The target is a Barstar (barnase inhibitor) domain-containing protein from Massilia.

Target sequence: MSTAAWIYDASIVIRNARQPEAFNAIRTSFEGCDSFFAERARAERDFPAFLESIGFTSQRQEGALLIDGGDIDIITNWLIRLFDTLGPFVEAGGVLEIRDEEGEQMTFCYDGNQMDIEFSE

Starting minibinder: MRRRRIPNRISFRLDKGVLGPPDIDREEFYEFLRRGFGKAAAKVLMMLLESNYEDGDGFGATVYNENTGESSTIEDLIAEFRREKAAAA

This is the structural model for those sequences.
């Protein structure tokens, strides 16, 4: 199942030193999956290139990468897997807010160890 | 405590996928989930559940009600749905 959805807010910080580890975790998580993300994770040279290839925007910060948006227009189980896989590598307090075409909101929240999906009015 | 009228806060934590497809009516289960958790949460749960059957590479989840502290796995929710449906028959 998938649904039309858009990023309304994103503030995901990953330390530069953690980027290779995060990218390797993504490659491992999608190993053997028949998905676009698996293809991009194999093809791209590094984590920022991977993010760009799947439609995310990011900015360099002091010693870190800030993911602050993206051009996604659909939410899928594969995208949720990606957000889950990033959990250990995102600085505590990271959030990603997605709204679907019906106006329903889901918020991906990071506590420094893992990701939870929150659904609230 | 008297029940306060505050919005339910629902969160998911993903875990390993569900083994084997359940023999349940998908539309009825979606409505069961929607009544309990709202549209957005129900859509995500159905997305995770259907991925397990279609791709063989899906996810489980634990659903938390942040207001009550109660939690249920997808398997628990399927079992609850089956009991409710059996009682209504």
């Amino acid at each position: 199942m998938s649904t039309a959805a858009w990023i309304y807010d994103a503030s995901i910080v990953i330390r530069n030193a953690r980027q290779p580890e995060a990218f390797n975790a993504i490659r491992t998580s999608f190993e053997g999956c028949d998905s676009f993300f698996a293809e991009r994770a194999r093809a791209e040279r590094d984590f920022p290139a991977f993010l760009e290839s799947i439609g995310f925007t990011s900015q360099r910060q002091e010693g870190a990468l800030l993911i602050d948006g993206g051009d996604i227009d659909i939410i899928t189980n594969w995208l949720i897997r990606l957000f889950d896989t990033l959990g250990p590598f995102v600085e505590a307090g990271g959030v990603l807010e997605i709204r679907d075409e019906e106006g329903e909101q889901m918020t991906f929240c990071y506590d420094g160890n893992q990701m939870d999906i929150e659904f609230s009015e | 405590m008297r029940r306060r009228r505050i919005p339910n806060r629902i969160s998911f934590r993903l875990d390993k996928g569900v083994l084997g497809p359940p023999d349940i009516d998908r539309e009825e289960f979606y409505e069961f989930l929607r009544r309990g958790f709202g549209k957005a949460a129900a859509k995500v749960l159905m997305m995770l559940l259907e991925s397990n059957y279609e791709d063989g590479d899906g996810f489980g989840a634990t659903v938390y009600n942040e207001n009550t502290g109660e939690s249920s796995t997808i398997e628990d929710l399927i079992a609850e749905f089956r009991r409710e449906k059996a009682a209504a028959a």

All structures and binding effects here are predicted by computation, and none has been measured.

The first mutant combines M46E and M47H in the binder's second helix. M46 only grazes target M1, while M47 rests against target M1, I75, T76 and N77. The pair is computed to be strongly unfavorable, so the starting design remains the incumbent. No reliable pose emerges. Putting a polar ring where methionine made so much contact is a plausible cause, though the glutamate may share the blame.

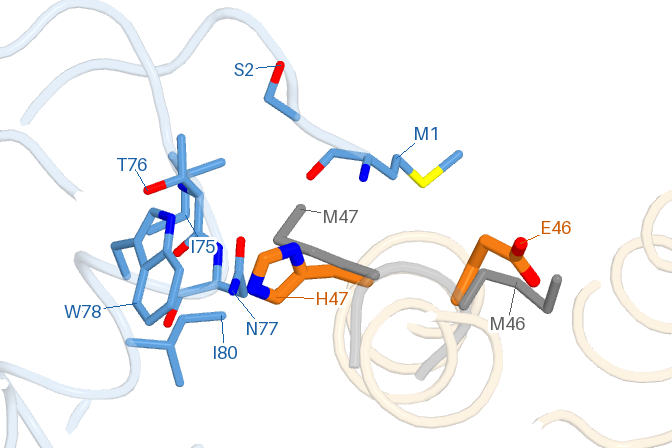
M46E and M47H laid onto the starting pose near target M1, I75, T76 and N77, with old side chains in gray, new ones in orange and target residues in blue. These views use one predicted model apiece and draw its polar contacts as dashes; only those that persist from model to model count as bonds in the text.

Next come R13L and V44M. R13, on the binder's first strand, hydrogen-bonds to target Q114 and forms a salt bridge with D116; V44, on the second helix, contacts target M106 and F119. This mutant is computed to be unfavorable. Its placement is uncertain, but leucine cannot make arginine's polar contacts, and methionine may be too long for valine's space.

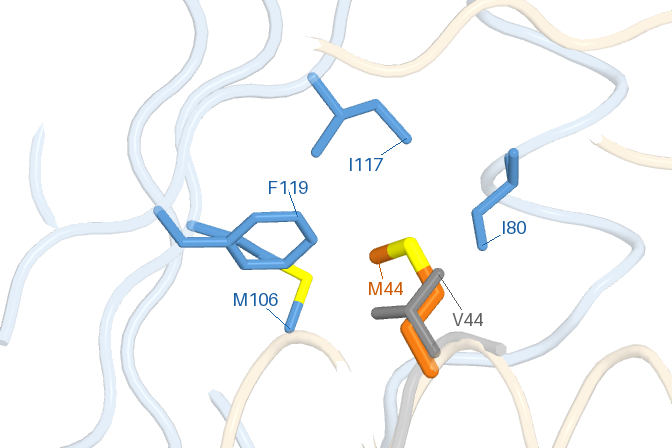
V44M beside target I80, M106, I117 and F119.

F12Y adds a hydroxyl to a first-strand residue that pairs its backbone with target I117 and lays its ring against I117 and F119. The addition is computed to be unfavorable. With no dependable pose to inspect, the likeliest reading is that this hydrophobic spot offers the hydroxyl too little room or no partner.

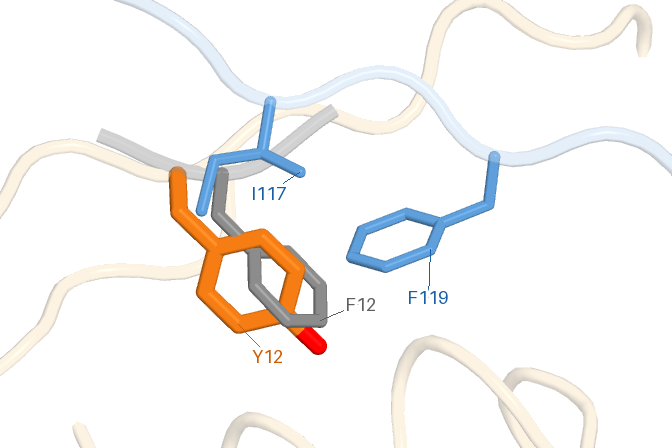
F12Y with target I117 and F119.

A40M and A41T enlarge neighboring alanines in the second helix. Both touch target F119, and A40 also meets target E104. Together they are computed to be unfavorable, and the complex cannot be modelled with confidence. Small side chains probably let the helix sit close to the target's strands.

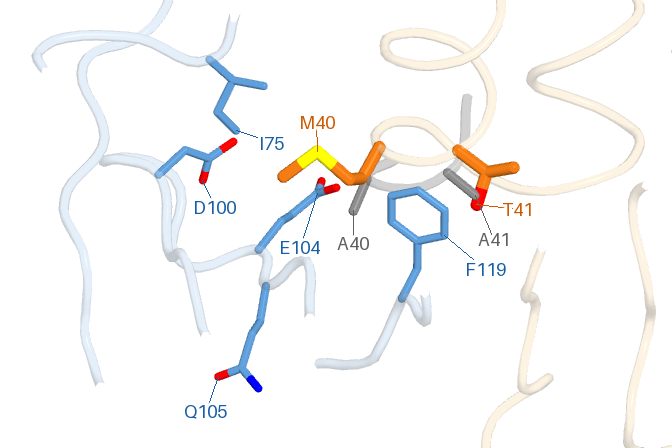
A40M and A41T near target D100, E104 and F119.

R13D and A40E introduce acids at the arginine that engages target Q114 and D116 and the alanine that touches target E104 and F119. The result is computed to be unfavorable. There is no trustworthy pose, but in the incumbent's arrangement each new carboxylate would face one on the target, which suggests repulsion on top of a lost salt bridge.

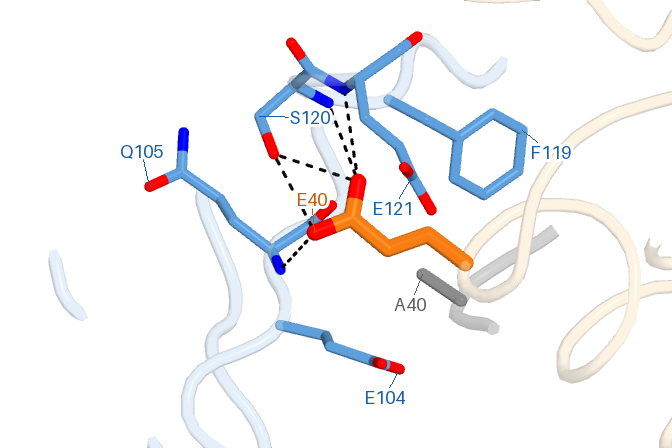
A40E near target E104, Q105 and F119.

Another mutant joins M47F to D57N. M47 lies against target M1 and I75 through N77, while the binder's loop residue D57 holds target R81 through a salt bridge and a backbone hydrogen bond. This combination is computed to be unfavorable and yields no clear binding mode. A rigid ring may fit less well than flexible methionine, although the two mutations cannot be judged separately.

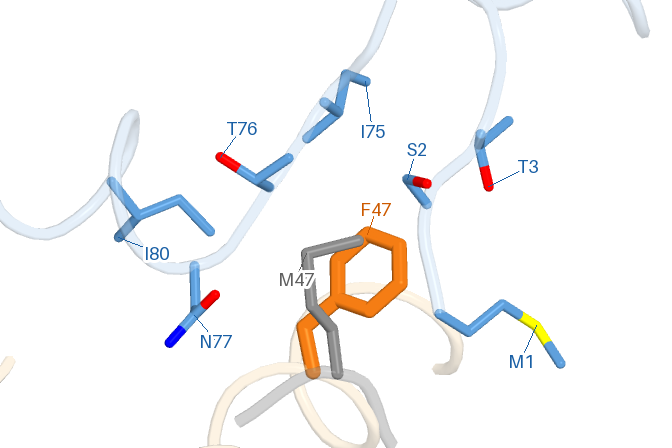
M47F among target M1, I75, T76, N77 and I80.

P7V changes a loop proline that just reaches target E121, and K43E reverses a second-helix charge that pairs with target D100 and E102. The net effect is computed to be neutral, and the incumbent stays. E43 now touches target M1 and sits near the like charge of D100, while V7 brushes target F119. Binder E66 also comes near target E118, and binder R13 loses its hydrogen bond to target Q114. These contacts look costlier than the outcome, so the lysine's salt bridges may contribute little, unless P7V compensates.

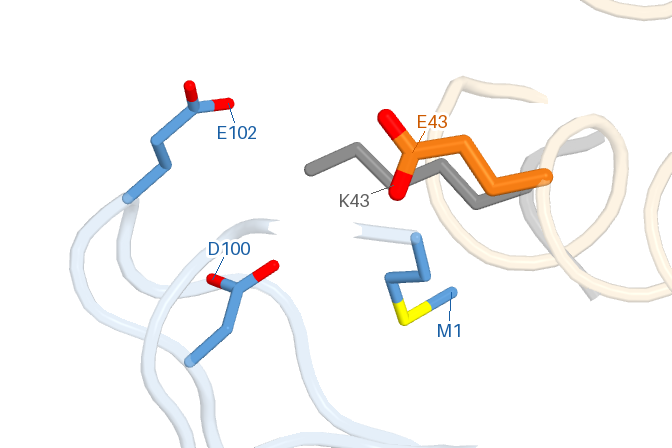
K43E with target M1, D100 and E102.

With A40K and A41Y, the two alanines over target F119 become a long amine and an aromatic ring, the former beside target E104. The mutant is computed to be strongly unfavorable. No convincing complex forms in the model. Any attraction between the lysine and target E104 is presumably outweighed by crowding, consistent with the other enlargements here.

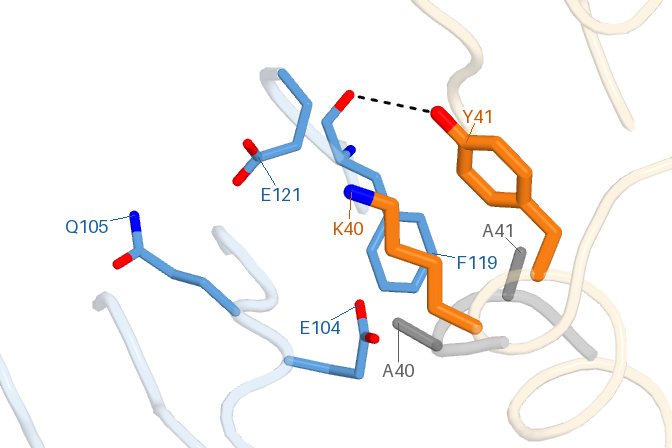
A40K and A41Y near target E104, Q105, F119 and E121.

I10K and R13S both alter the first strand. I10 meets target F119 with its side chain and a backbone hydrogen bond, and R13 engages target Q114 and D116. Replacing them is computed to be strongly unfavorable, leaving the pose unresolved. Strand pairing probably needs support from side chains, and this mutant withdraws hydrophobic and electrostatic support at once.

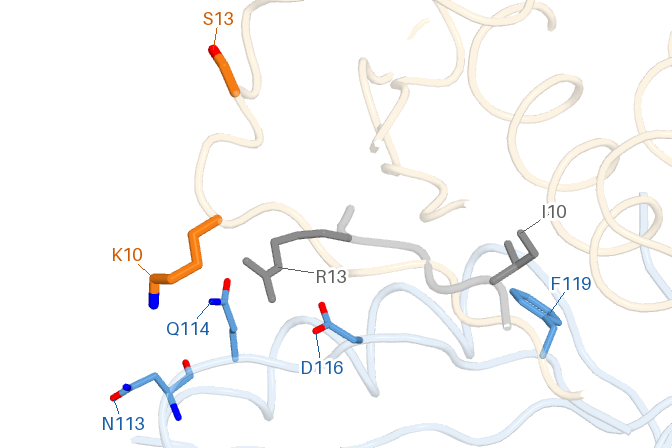
I10K and R13S laid onto the incumbent's pose, with target N113, Q114, D116 and F119.

D57K and F59Y change two partners of target R81: the loop aspartate that forms a salt bridge with it and the second-strand phenylalanine that leans on it. The pair is computed to be strongly favorable and becomes the incumbent. Y59 keeps the R81 contact and gains a hydrogen bond to target D84. K57 retains the backbone hydrogen bond to target R81, lies along C33 and hydrogen-bonds to the backbone of E31. The added contacts apparently outweigh having two positive charges close together, but neither mutation can claim the gain alone.

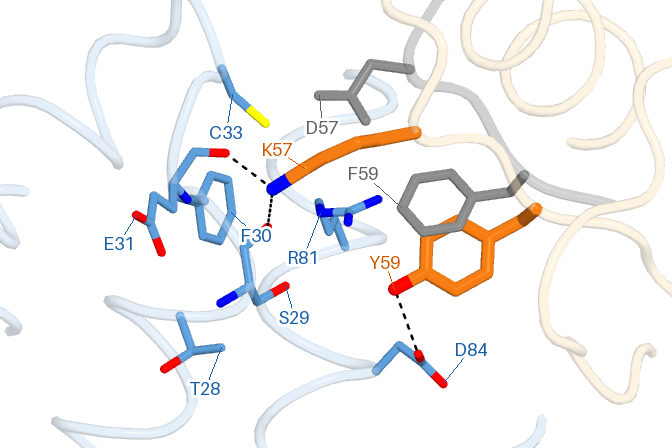
D57K and F59Y with target E31, C33, R81 and D84.

On this new background, M47Q replaces a methionine touching target M1, S2, T3, I75 and T76. The single mutation is computed to be strongly unfavorable. Glutamine keeps target T76 and hydrogen-bonds to the backbone of N77, but it gives up I75, and binder K43, M46 and E50 lose contacts with the target's N-terminus. Since the two side chains are similar in length, hydrophobic character seems to be what matters.

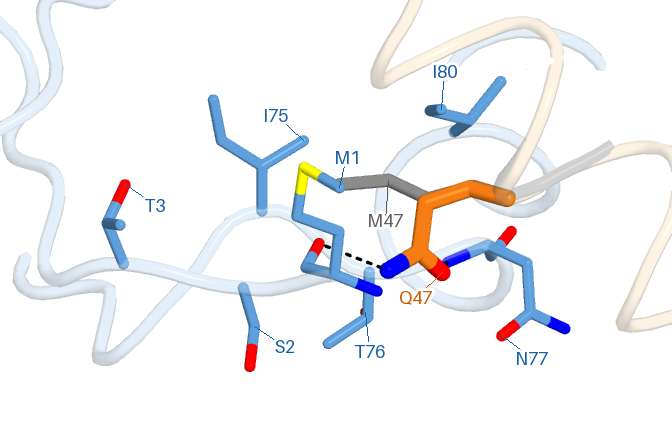
M47Q between target M1 through T3 and I75 through N77.

N8H and D55M fall in separate binder loops. N8 hydrogen-bonds to target E121, including backbone to backbone, and D55 rests on target W78. This mutant is computed to be unfavorable. M55 spreads across target C33, W78 and R81, whereas H8 loses target E121 and only skims F119 and S120. The lost hydrogen bonds may cost more than the extra packing returns.

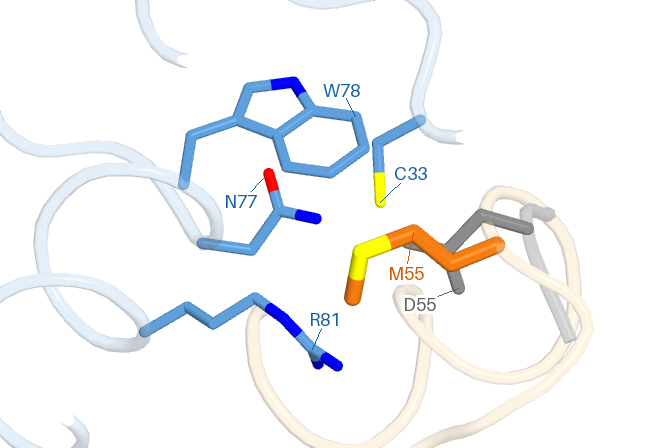
D55M beside target C33, N77, W78 and R81.

I10M swaps one hydrophobic residue for another at the position that both pairs with and presses against target F119. It is computed to be unfavorable. The backbone hydrogen bond survives, but the side-chain contact disappears. Isoleucine's branched shape, which also suits a strand, likely matters as well as its greasiness.

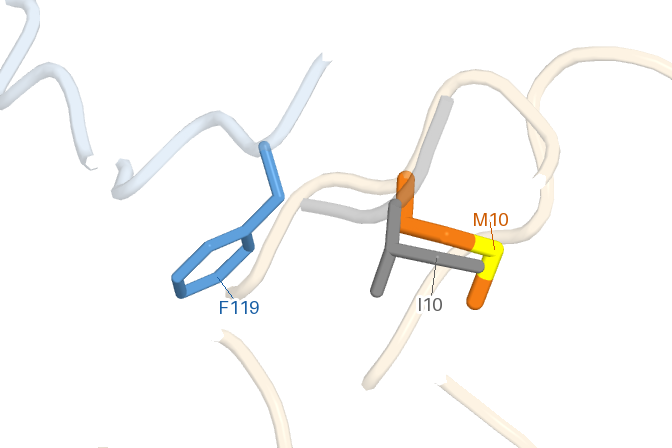
I10M next to target F119.

F37I shrinks a first-helix residue that has no consistent contact with the target. The mutation is computed to be favorable and is carried forward. I37 makes no lasting contact either, and binder F12 stops packing against target I117, so the interface does not explain the gain. A better fit within the binder is one possibility.

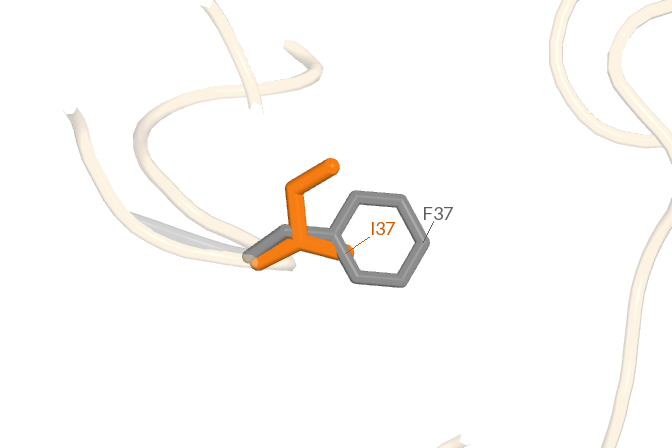
F37I, with no target residue close enough to draw.

G20L and E66L put leucines at two loop positions, neither of which steadily touches the target. Computed to be favorable, both join the incumbent. L20 stays out of the interface and L66 just brushes target E118. That glutamate gains a salt bridge with binder R9 and loses its contact with binder S11. Removing a nearby negative charge may help the new bridge form, although an effect of G20L on the fold cannot be excluded.

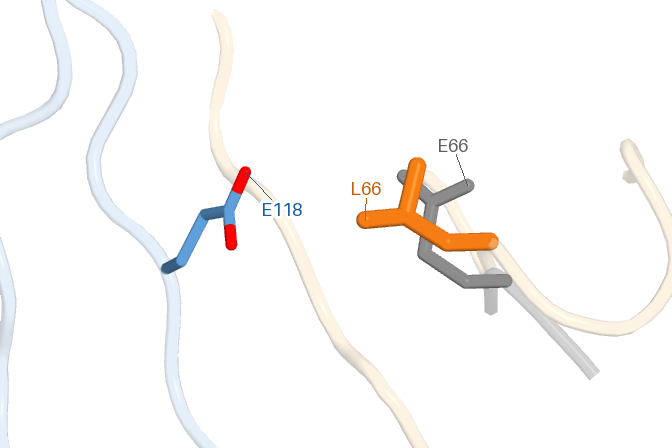
E66L near target E118.

Y53V removes an aromatic ring from a binder loop position with no stable partner on the target. The effect is computed to be essentially neutral, and the tyrosine is kept. Valine finds no partner either, suggesting that this side chain has little role in the modelled interface.

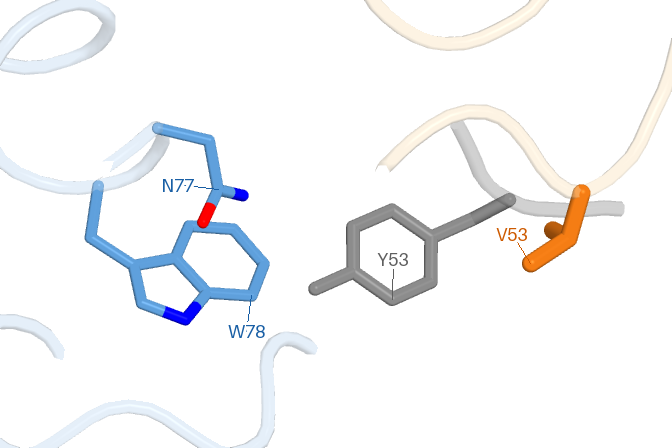
Y53V with target N77 and W78.

L14K is paired with M47Q. In the incumbent, first-strand L14 touches target D84, and M47 sits against target I75, T76 and I80. The combination is computed to be strongly unfavorable. K14 does form a salt bridge with target D84, but Q47 makes only glancing contacts. Target R81 gains a bridge to binder D55 while losing its hydrogen bond to binder K57 and its packing with Y59. M47Q was already costly alone and could account for the result, which leaves the effect of L14K open.

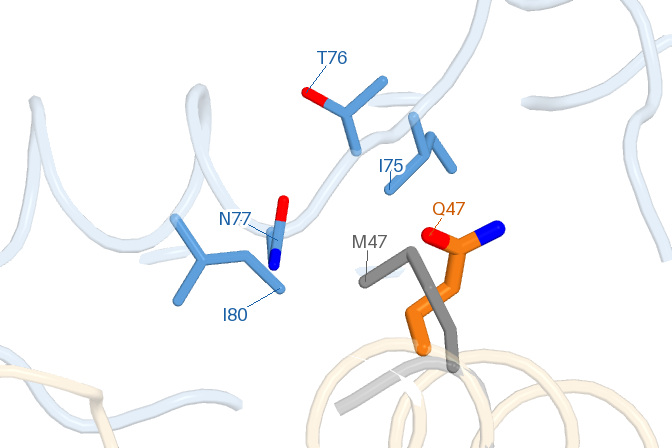
M47Q near target I75, T76, N77 and I80.

K39R keeps the positive charge of a second-helix lysine that pairs with target E102 and touches E104. It is computed to make little difference, so the incumbent stands. Arginine forms salt bridges with both glutamates, and the backbone of binder A40 gains a hydrogen bond to target E104. Such polar contacts may return little more than the cost of shedding water.

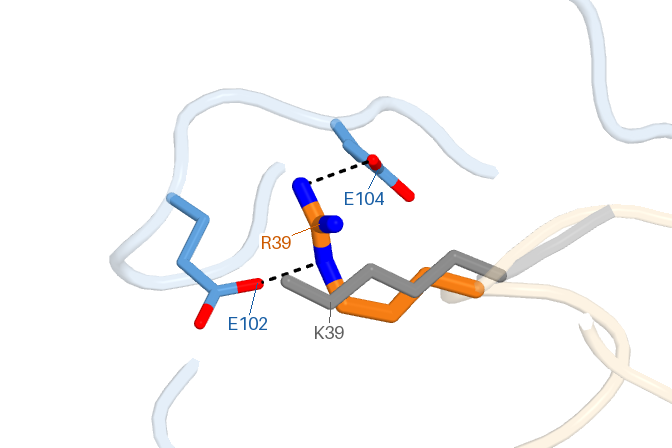
K39R with target E102 and E104.

The best design overall carries G20L, F37I, D57K, F59Y and E66L. Relative to the start, this set is computed to be strongly favorable, and its interface is predicted with confidence.

Final sequence: MRRRRIPNRISFRLDKGVLLPPDIDREEFYEFLRRGIGKAAAKVLMMLLESNYEDGKGYGATVYNLNTGESSTIEDLIAEFRREKAAAA

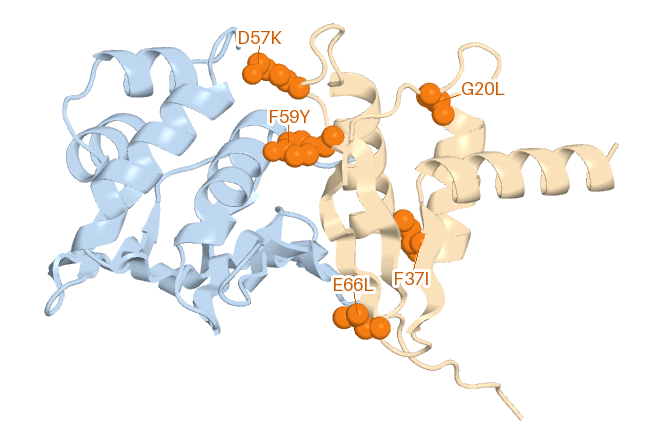
The whole final complex, with the target in pale blue, the binder in pale orange and side chains that differ from the start as orange spheres.

For this target, the predictions favor a binder strand that pairs with the backbone of target I117 and F119, with close hydrophobic packing around F119. On the binder, that means branched I10 and hydroxyl-free F12, backed by small A40, A41 and V44, though the evidence for those three comes from double mutants. Binder position 47 is best served by hydrophobic, flexible methionine against target I75, T76 and I80.

Around that core, the predictions favor binder K57 and Y59 together, reaching the target's E31 backbone and D84 while both touch R81. Positive binder residues complement the target's acids: R13 meets target D116, R9 meets target E118, and K39 and K43 face target D100, E102 and E104. Every mutant lacking R13 fares worse, always with a second mutation present, whereas positions 39 and 43 look more tolerant. Binder I37 and the L20 and L66 pair are also favored despite having little or no target contact.

The predictions argue against polar replacements at binder positions 10, 12 and 47, extra bulk at 40 and 41, and giving up hydrophobic packing for an added hydrogen bond or salt bridge.